Side-chain changes in a minibinder against a bacterial DUF559 domain-containing protein

The target was a bacterial DUF559 domain-containing protein: MKSELERRFLQHLYETGRRLPDQAQPLLPDYPARPDFYYEEARACVFCDGPVHDQPEVRAEDDRVRGDLRDLGYRMIVIRYDQDLEEQTQKYADVFG

The starting binder was: MSEIRESALKRLLNIFYELMIYEAEEKIRKQGDPTEDDYDEFFANTKEKAEEFVEEMKEKAEQ

Predicted starting complex, target first:
């Protein structure tokens, strides 16, 4: 299922009482990209990276896009498939609560 | 169920629905020559998935 990591992320936030995103898959107004989730107050983009993002070409494109978003003032949060969800969300408690 | 928990479930439903709608639209776009029945099927499945997800979360909260 294409959205399994995204589903597990949302479920984890809900079950742990953390702040849920304001939008899913929004088209950003000032850059041609769609983060998986967006937090308006923190101006934070969340990307859920599955195994395909370990490929060098995908990583290079990710670095370019996410660098551009940082230059525009967006905060970048990457949730990886191969790391513990609680550890990753706890790292950004100022955004996720 | 408290008002805070119910409000969080409504937000979860809306967010998950947005995610599923995006996936349905991507699937339709890749399917050359989609019919009206194809659109109806995709959106009906999307609604069902979102409702199932939120119902599962509701049941866990009521343990």
């Amino acid at each position: 299922m294409k959205s399994e990591l995204e589903r597990r992320f949302l479920q984890h936030l809900y079950e742990t009482g953390r702040r849920l995103p304001d939008q899913a898959q929004p088209l950003l107004p000032d850059y041609p990209a769609r983060p998986d989730f967006y937090y308006e107050e923190a101006r934070a983009c969340v990307f859920c990276d599955g195994p395909v993002h370990d490929q060098p070409e995908v990583r290079a494109e990710d670095d370019r896009v996410r660098g551009d978003l940082r230059d525009l003032g967006y905060r970048m949060i990457v949730i990886r498939y191969d790391q513990d969800l609680e550890e990753q969300t706890q790292k950004y408690a100022d955004v996720f609560g | 169920m408290s008002e805070i928990r119910e409000s969080a479930l409504k937000r979860l439903l809306n967010i998950f629905y947005e995610l599923m709608i995006y996936e349905a639209e991507e699937k339709i776009r890749k399917q050359g020559d989609p019919t009206e029945d194809d659109y109806d099927e995709f959106f009906a499945n999307t609604k069902e998935k979102a409702e199932e997800f939120v119902e599962e979360m509701k049941e866990k909260a009521e343990q």

Nobody measured binding here, and every structure and outcome below is a computed prediction.

Step 1 tried A8->M/I15->F/L19->Y on the binder's first helix, which would probably compromise binding severely. A8 had rested on target Y14, I15 on target L10, L20, P21 and F37, and L19 on target S3 and E6. All three side chains grew, so crowding was plausible, but the variant could not be placed reliably enough to tell. The starting design remained the incumbent.

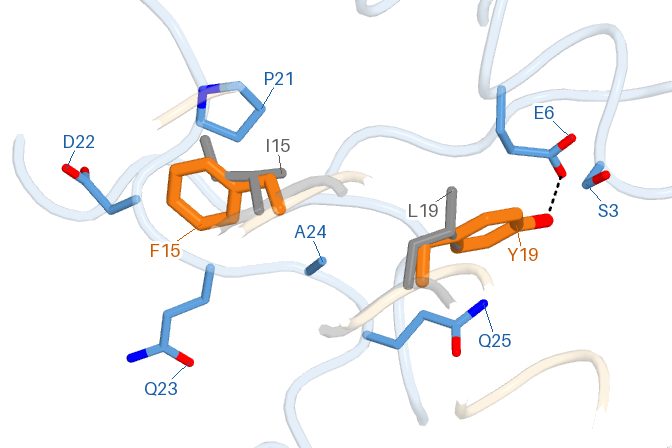
I15->F/L19->Y near target S3, E6 and P21 through Q25, with old side chains gray, new ones orange and target residues blue. Dashes in these pictures mark polar contacts in a single prediction; only those that persist from model to model count as bonds in the text.

With R11->F/F53->D/M57->N in place, step 2 was predicted to fall far below the incumbent. R11 had formed a salt bridge with target D22 and hydrogen bonds to the backbone of target L20 and P21, which a phenylalanine side chain cannot do. On the second helix, F53 and M57 had together covered target R7, Q11 and Y14. No trustworthy pose emerged to show which loss mattered.

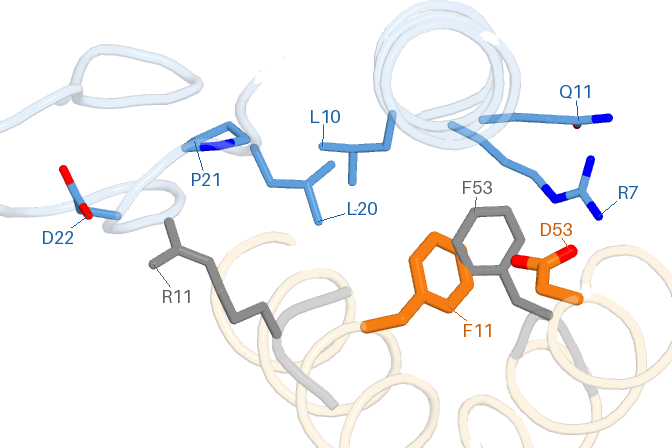
R11->F/F53->D laid onto the earlier pose, near target R7, Q11, L20, P21 and D22.

Taken as a set, L12->W/M20->A/M57->D/K60->H in step 3 appeared to disfavor predicted binding. W12 added contact with target L10, and M20 had offered little to lose. However, D57 gave up target Q11 while hydrogen-bonding to target Y14, H60 lost the salt bridge to target E15, and binder F53 left target R7. Those losses may have outweighed the gains.

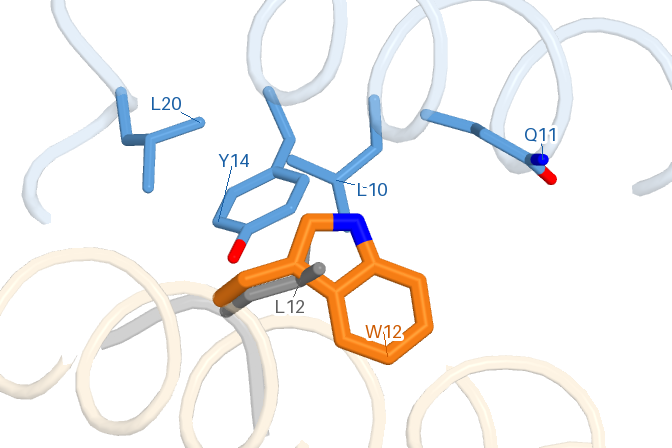
L12->W among target L10, Q11, Y14 and L20.

Step 4, I15->V/A61->Q, came out as a better predicted binder and became the incumbent. V15 still sat against target L10, P21 and F37, though no longer target L20. Q61 hydrogen-bonded to target Y14, which alanine had only grazed. Either an easier fit in the hydrophobic patch or the new bond could have been responsible.

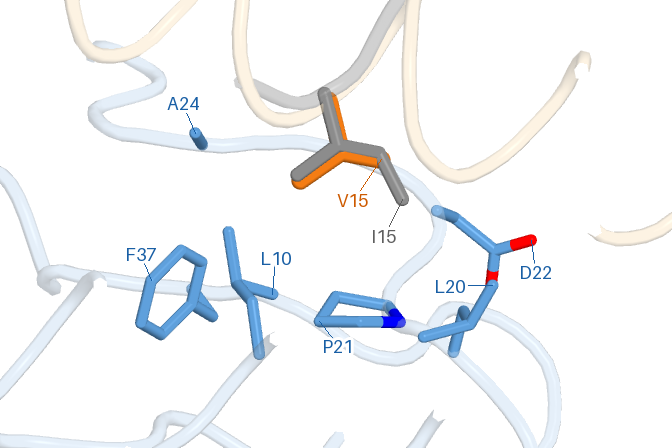
I15->V facing target L10, L20, P21 and F37.

Step 5, K30->E, was expected to leave binding essentially untouched and was not kept. It removed a positive charge near target K2, but the glutamate found no lasting partner, suggesting that the repulsion had cost little.

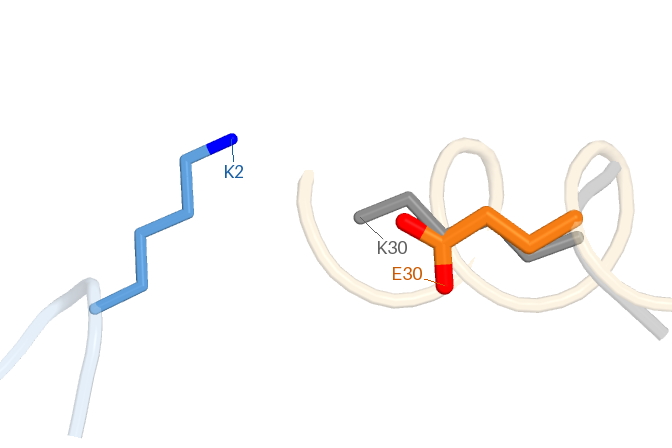
K30->E beside target K2.

With E18->Q/Y22->L, the step 6 binder underperformed the incumbent in the prediction. Q18 preserved the hydrogen bond to the backbone of target A24. L22 kept target Q25 but lost target R34, perhaps because leucine lacks the flat face that a ring offers arginine.

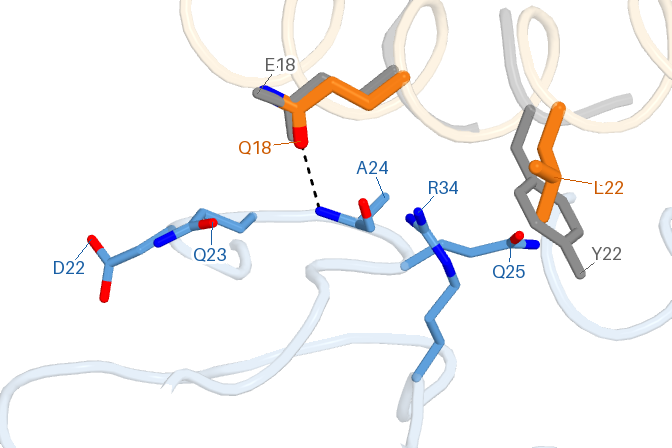
E18->Q/Y22->L near target A24, Q25 and R34.

As a pair, Y22->L/Q61->A in step 7 seemed to weaken modelled binding. This time L22 reached both target Q25 and R34, while A61 gave up the hydrogen bond to target Y14. Leucine had now featured in two setbacks, though never alone.

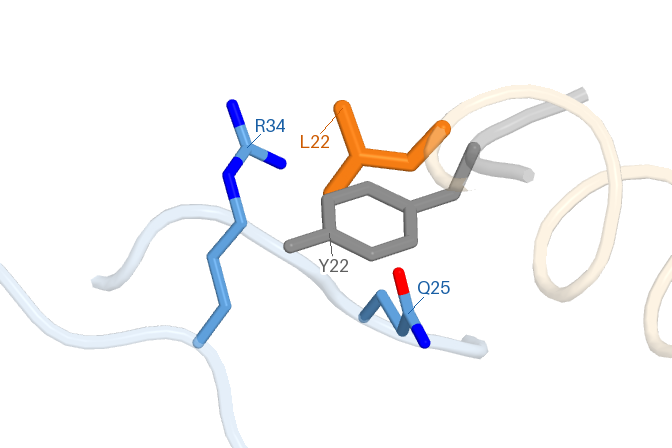
Y22->L against target Q25 and R34.

Step 8, R11->F/F16->Y, was rated a far worse predicted binder. R11 had held target L20, P21 and D22, and F16 had lain against target R7 and L10. The variant had no dependable pose. Suspicion fell on F11, which was shared with step 2 and removed a charge, whereas Y16 only added a hydroxyl.

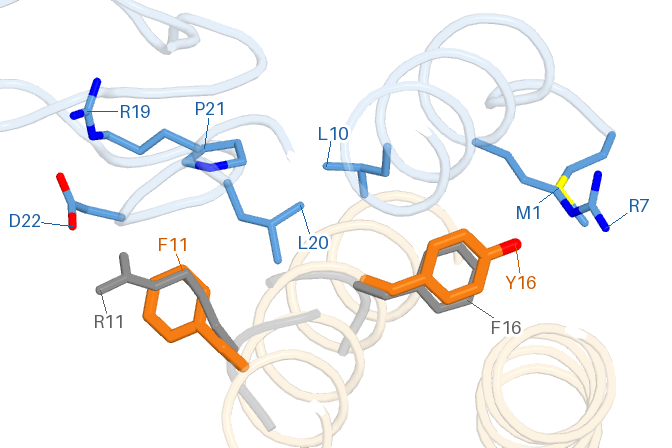
R11->F/F16->Y near target R7, L10, L20, P21 and D22.

Step 9, K60->R, was expected to improve binding and was carried forward. In the incumbent, K60 merely brushed target Q11 and E15, whereas R60 formed a salt bridge with target E15. Arginine's longer reach and broad charged group probably made that pairing easier to hold.

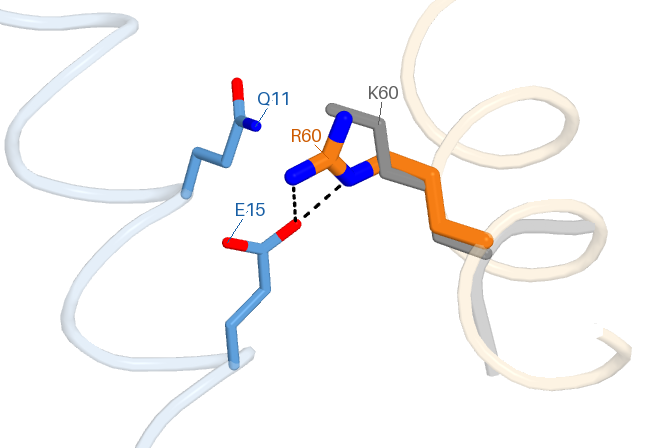
K60->R beside target Q11 and E15.

With A8->I/R11->K/F16->Y/T46->S, step 10 was predicted to outperform the incumbent by a wide margin and replaced it. I8 offered target Y14 a larger hydrophobic side chain. K11 kept the salt bridge to target D22 and hydrogen-bonded to the backbone of target L20 instead of target P21. Y16 stayed on target R7, and position 46 remained off the interface. No single change could be credited, but tolerance of Y16 strengthened the case against F11.

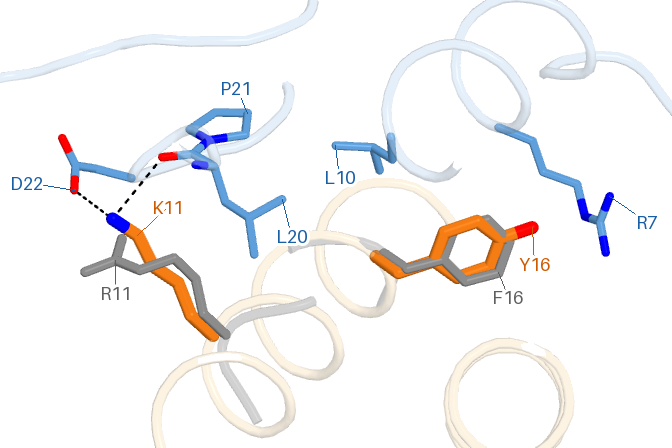
R11->K/F16->Y with target R7, L10, L20, P21 and D22.

Taken on its own, E25->K in step 11 strongly disfavored computed binding. E25 had only skimmed target R34. The pose now shifted, bringing K25 to target L20, P21 and D22, the site used by binder K11, and binder E56 lost its salt bridge to target R7. The extra lysine may have competed for that site and pulled the binder out of register.

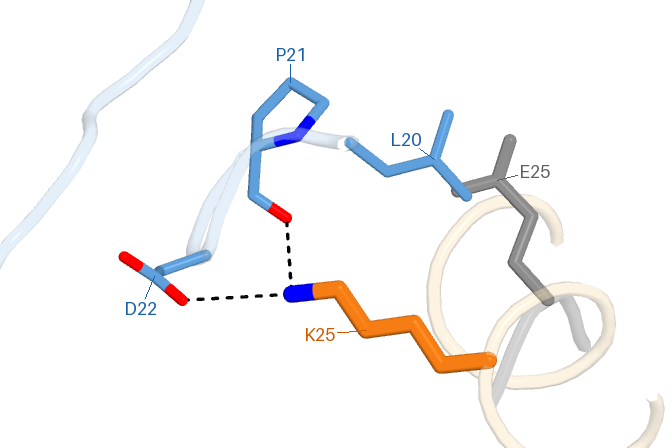
E25->K near target L20, P21 and D22, with the old binder laid onto the new pose.

For step 12, Y22->S/R60->Y, the prediction was a worse binder. Serine retained target Q25 but fell short of target R34. Y60 leaned on target E15 with no charge to pair with it, and binder Q61 lost its hydrogen bond to target Y14. Either change could have done the damage.

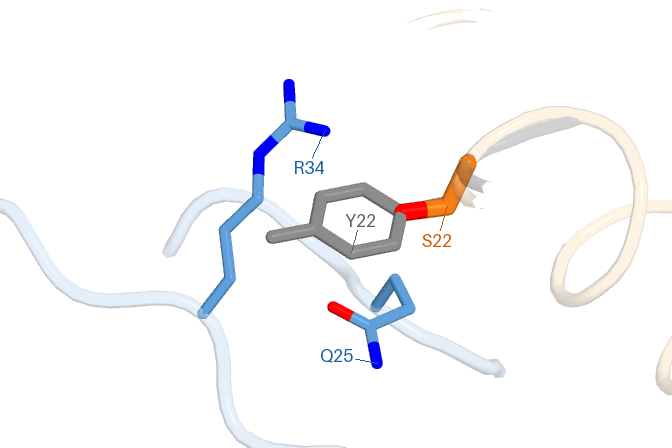
Y22->S near target Q25 and R34.

Step 13, L9->E/E23->Q/F53->W/M57->I, was expected to compromise binding badly. E9 nearly let go of target Y14, and Q23 lost the hydrogen bonds to target S3. W53 added target L10 and I57 kept methionine's partners, but the links from binder E56 to target R7 and binder Q61 to target Y14 disappeared. Extra packing apparently could not make up for these losses.

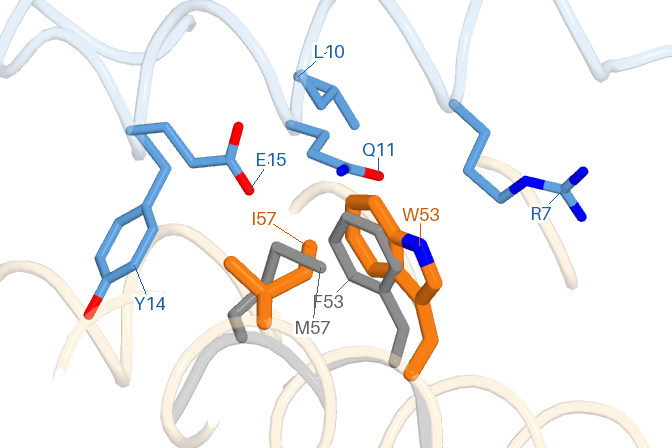
F53->W/M57->I facing target R7, L10, Q11 and Y14.

With K27->E/E48->I/Q61->E, step 14 beat the incumbent in predicted binding and took its place. E27 formed a salt bridge with target K2 where lysine had had no steady partner. E61 both hydrogen-bonded to target Y14 and rested against it, while position 48 stayed clear of the target. The two new glutamates were the likeliest contributors, though neither was tested alone.

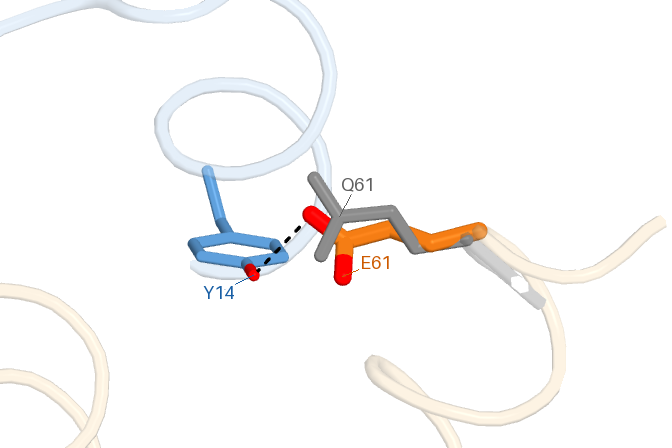
Q61->E beside target Y14.

Together, S7->K/I21->V in step 15 appeared neutral for predicted binding and were dropped. Neither position held on to the target before or after, which fitted the result.

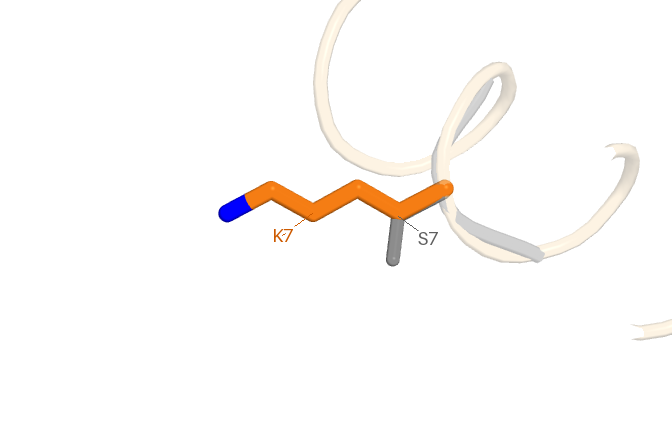
S7->K, with no target residue close enough to draw.

Step 16, M57->F/E61->N, came out as a far worse predicted binder. F57 still met target Q11 and Y14, but N61 touched target Y14 without the hydrogen bond. Binder F53 also lost target Q11, and binder E56 its salt bridge to target R7. A rigid ring in place of flexible methionine may have unsettled the second helix, though the lost hydrogen bond could have mattered as much.

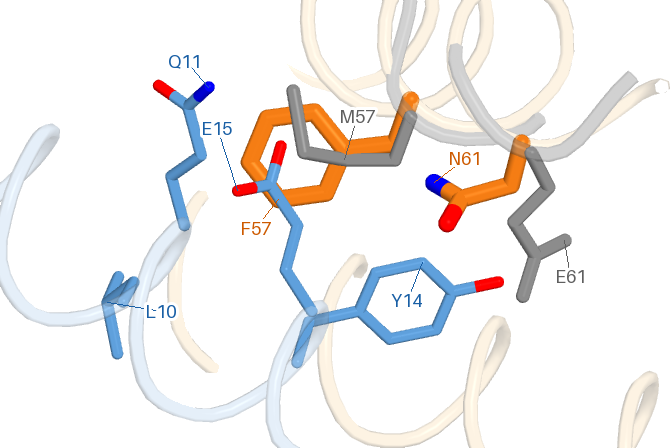
M57->F/E61->N near target L10, Q11, Y14 and E15.

The best design was that of step 14, which built on steps 4, 9 and 10 and was predicted to bind far better than the start: MSEIRESILKKLLNVYYELMIYEAEEEIRKQGDPTEDDYDEFFANSKIKAEEFVEEMKEREEQ

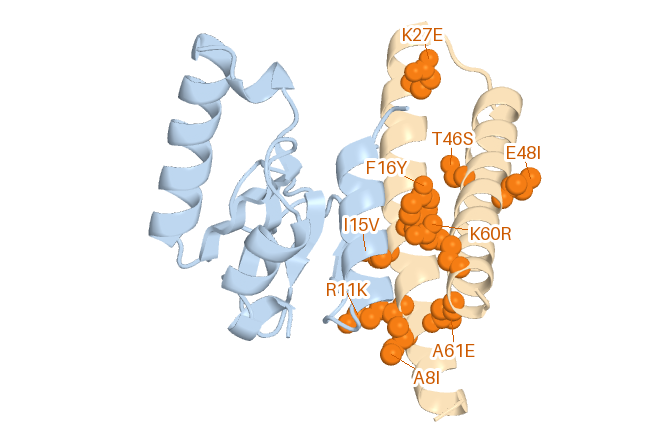
The final complex, with the target pale blue, the binder pale orange and side chains that differ from the start as orange spheres.

Overall, the predictions favored a hydrophobic center of moderate size. Binder I8, L9, L12 and M57 gathered around target Y14, V15 sat on target L10, P21 and F37, and L19 lay against target S3 and E6. Aromatic side chains flanked them, with binder Y16 and F53 on target R7 and binder Y22 on target Q25 and R34.

Around that center, they favored matched polar groups: a positive side chain at binder position 11 for target D22, arginine at 60 for target E15, and glutamates at 27 and 56 for target K2 and R7. Binder E18, E23 and E61 supplied hydrogen bonds to target A24, S3 and Y14, respectively.

They disfavored lysine at binder position 25 and designs carrying phenylalanine at 11, leucine or serine at 22, replacements for F53 or M57, or added bulk at 8, 15 and 19 together. Of these preferences, only R60 and K25 were tested singly, so the rest remained inferences from grouped changes and modelled contacts.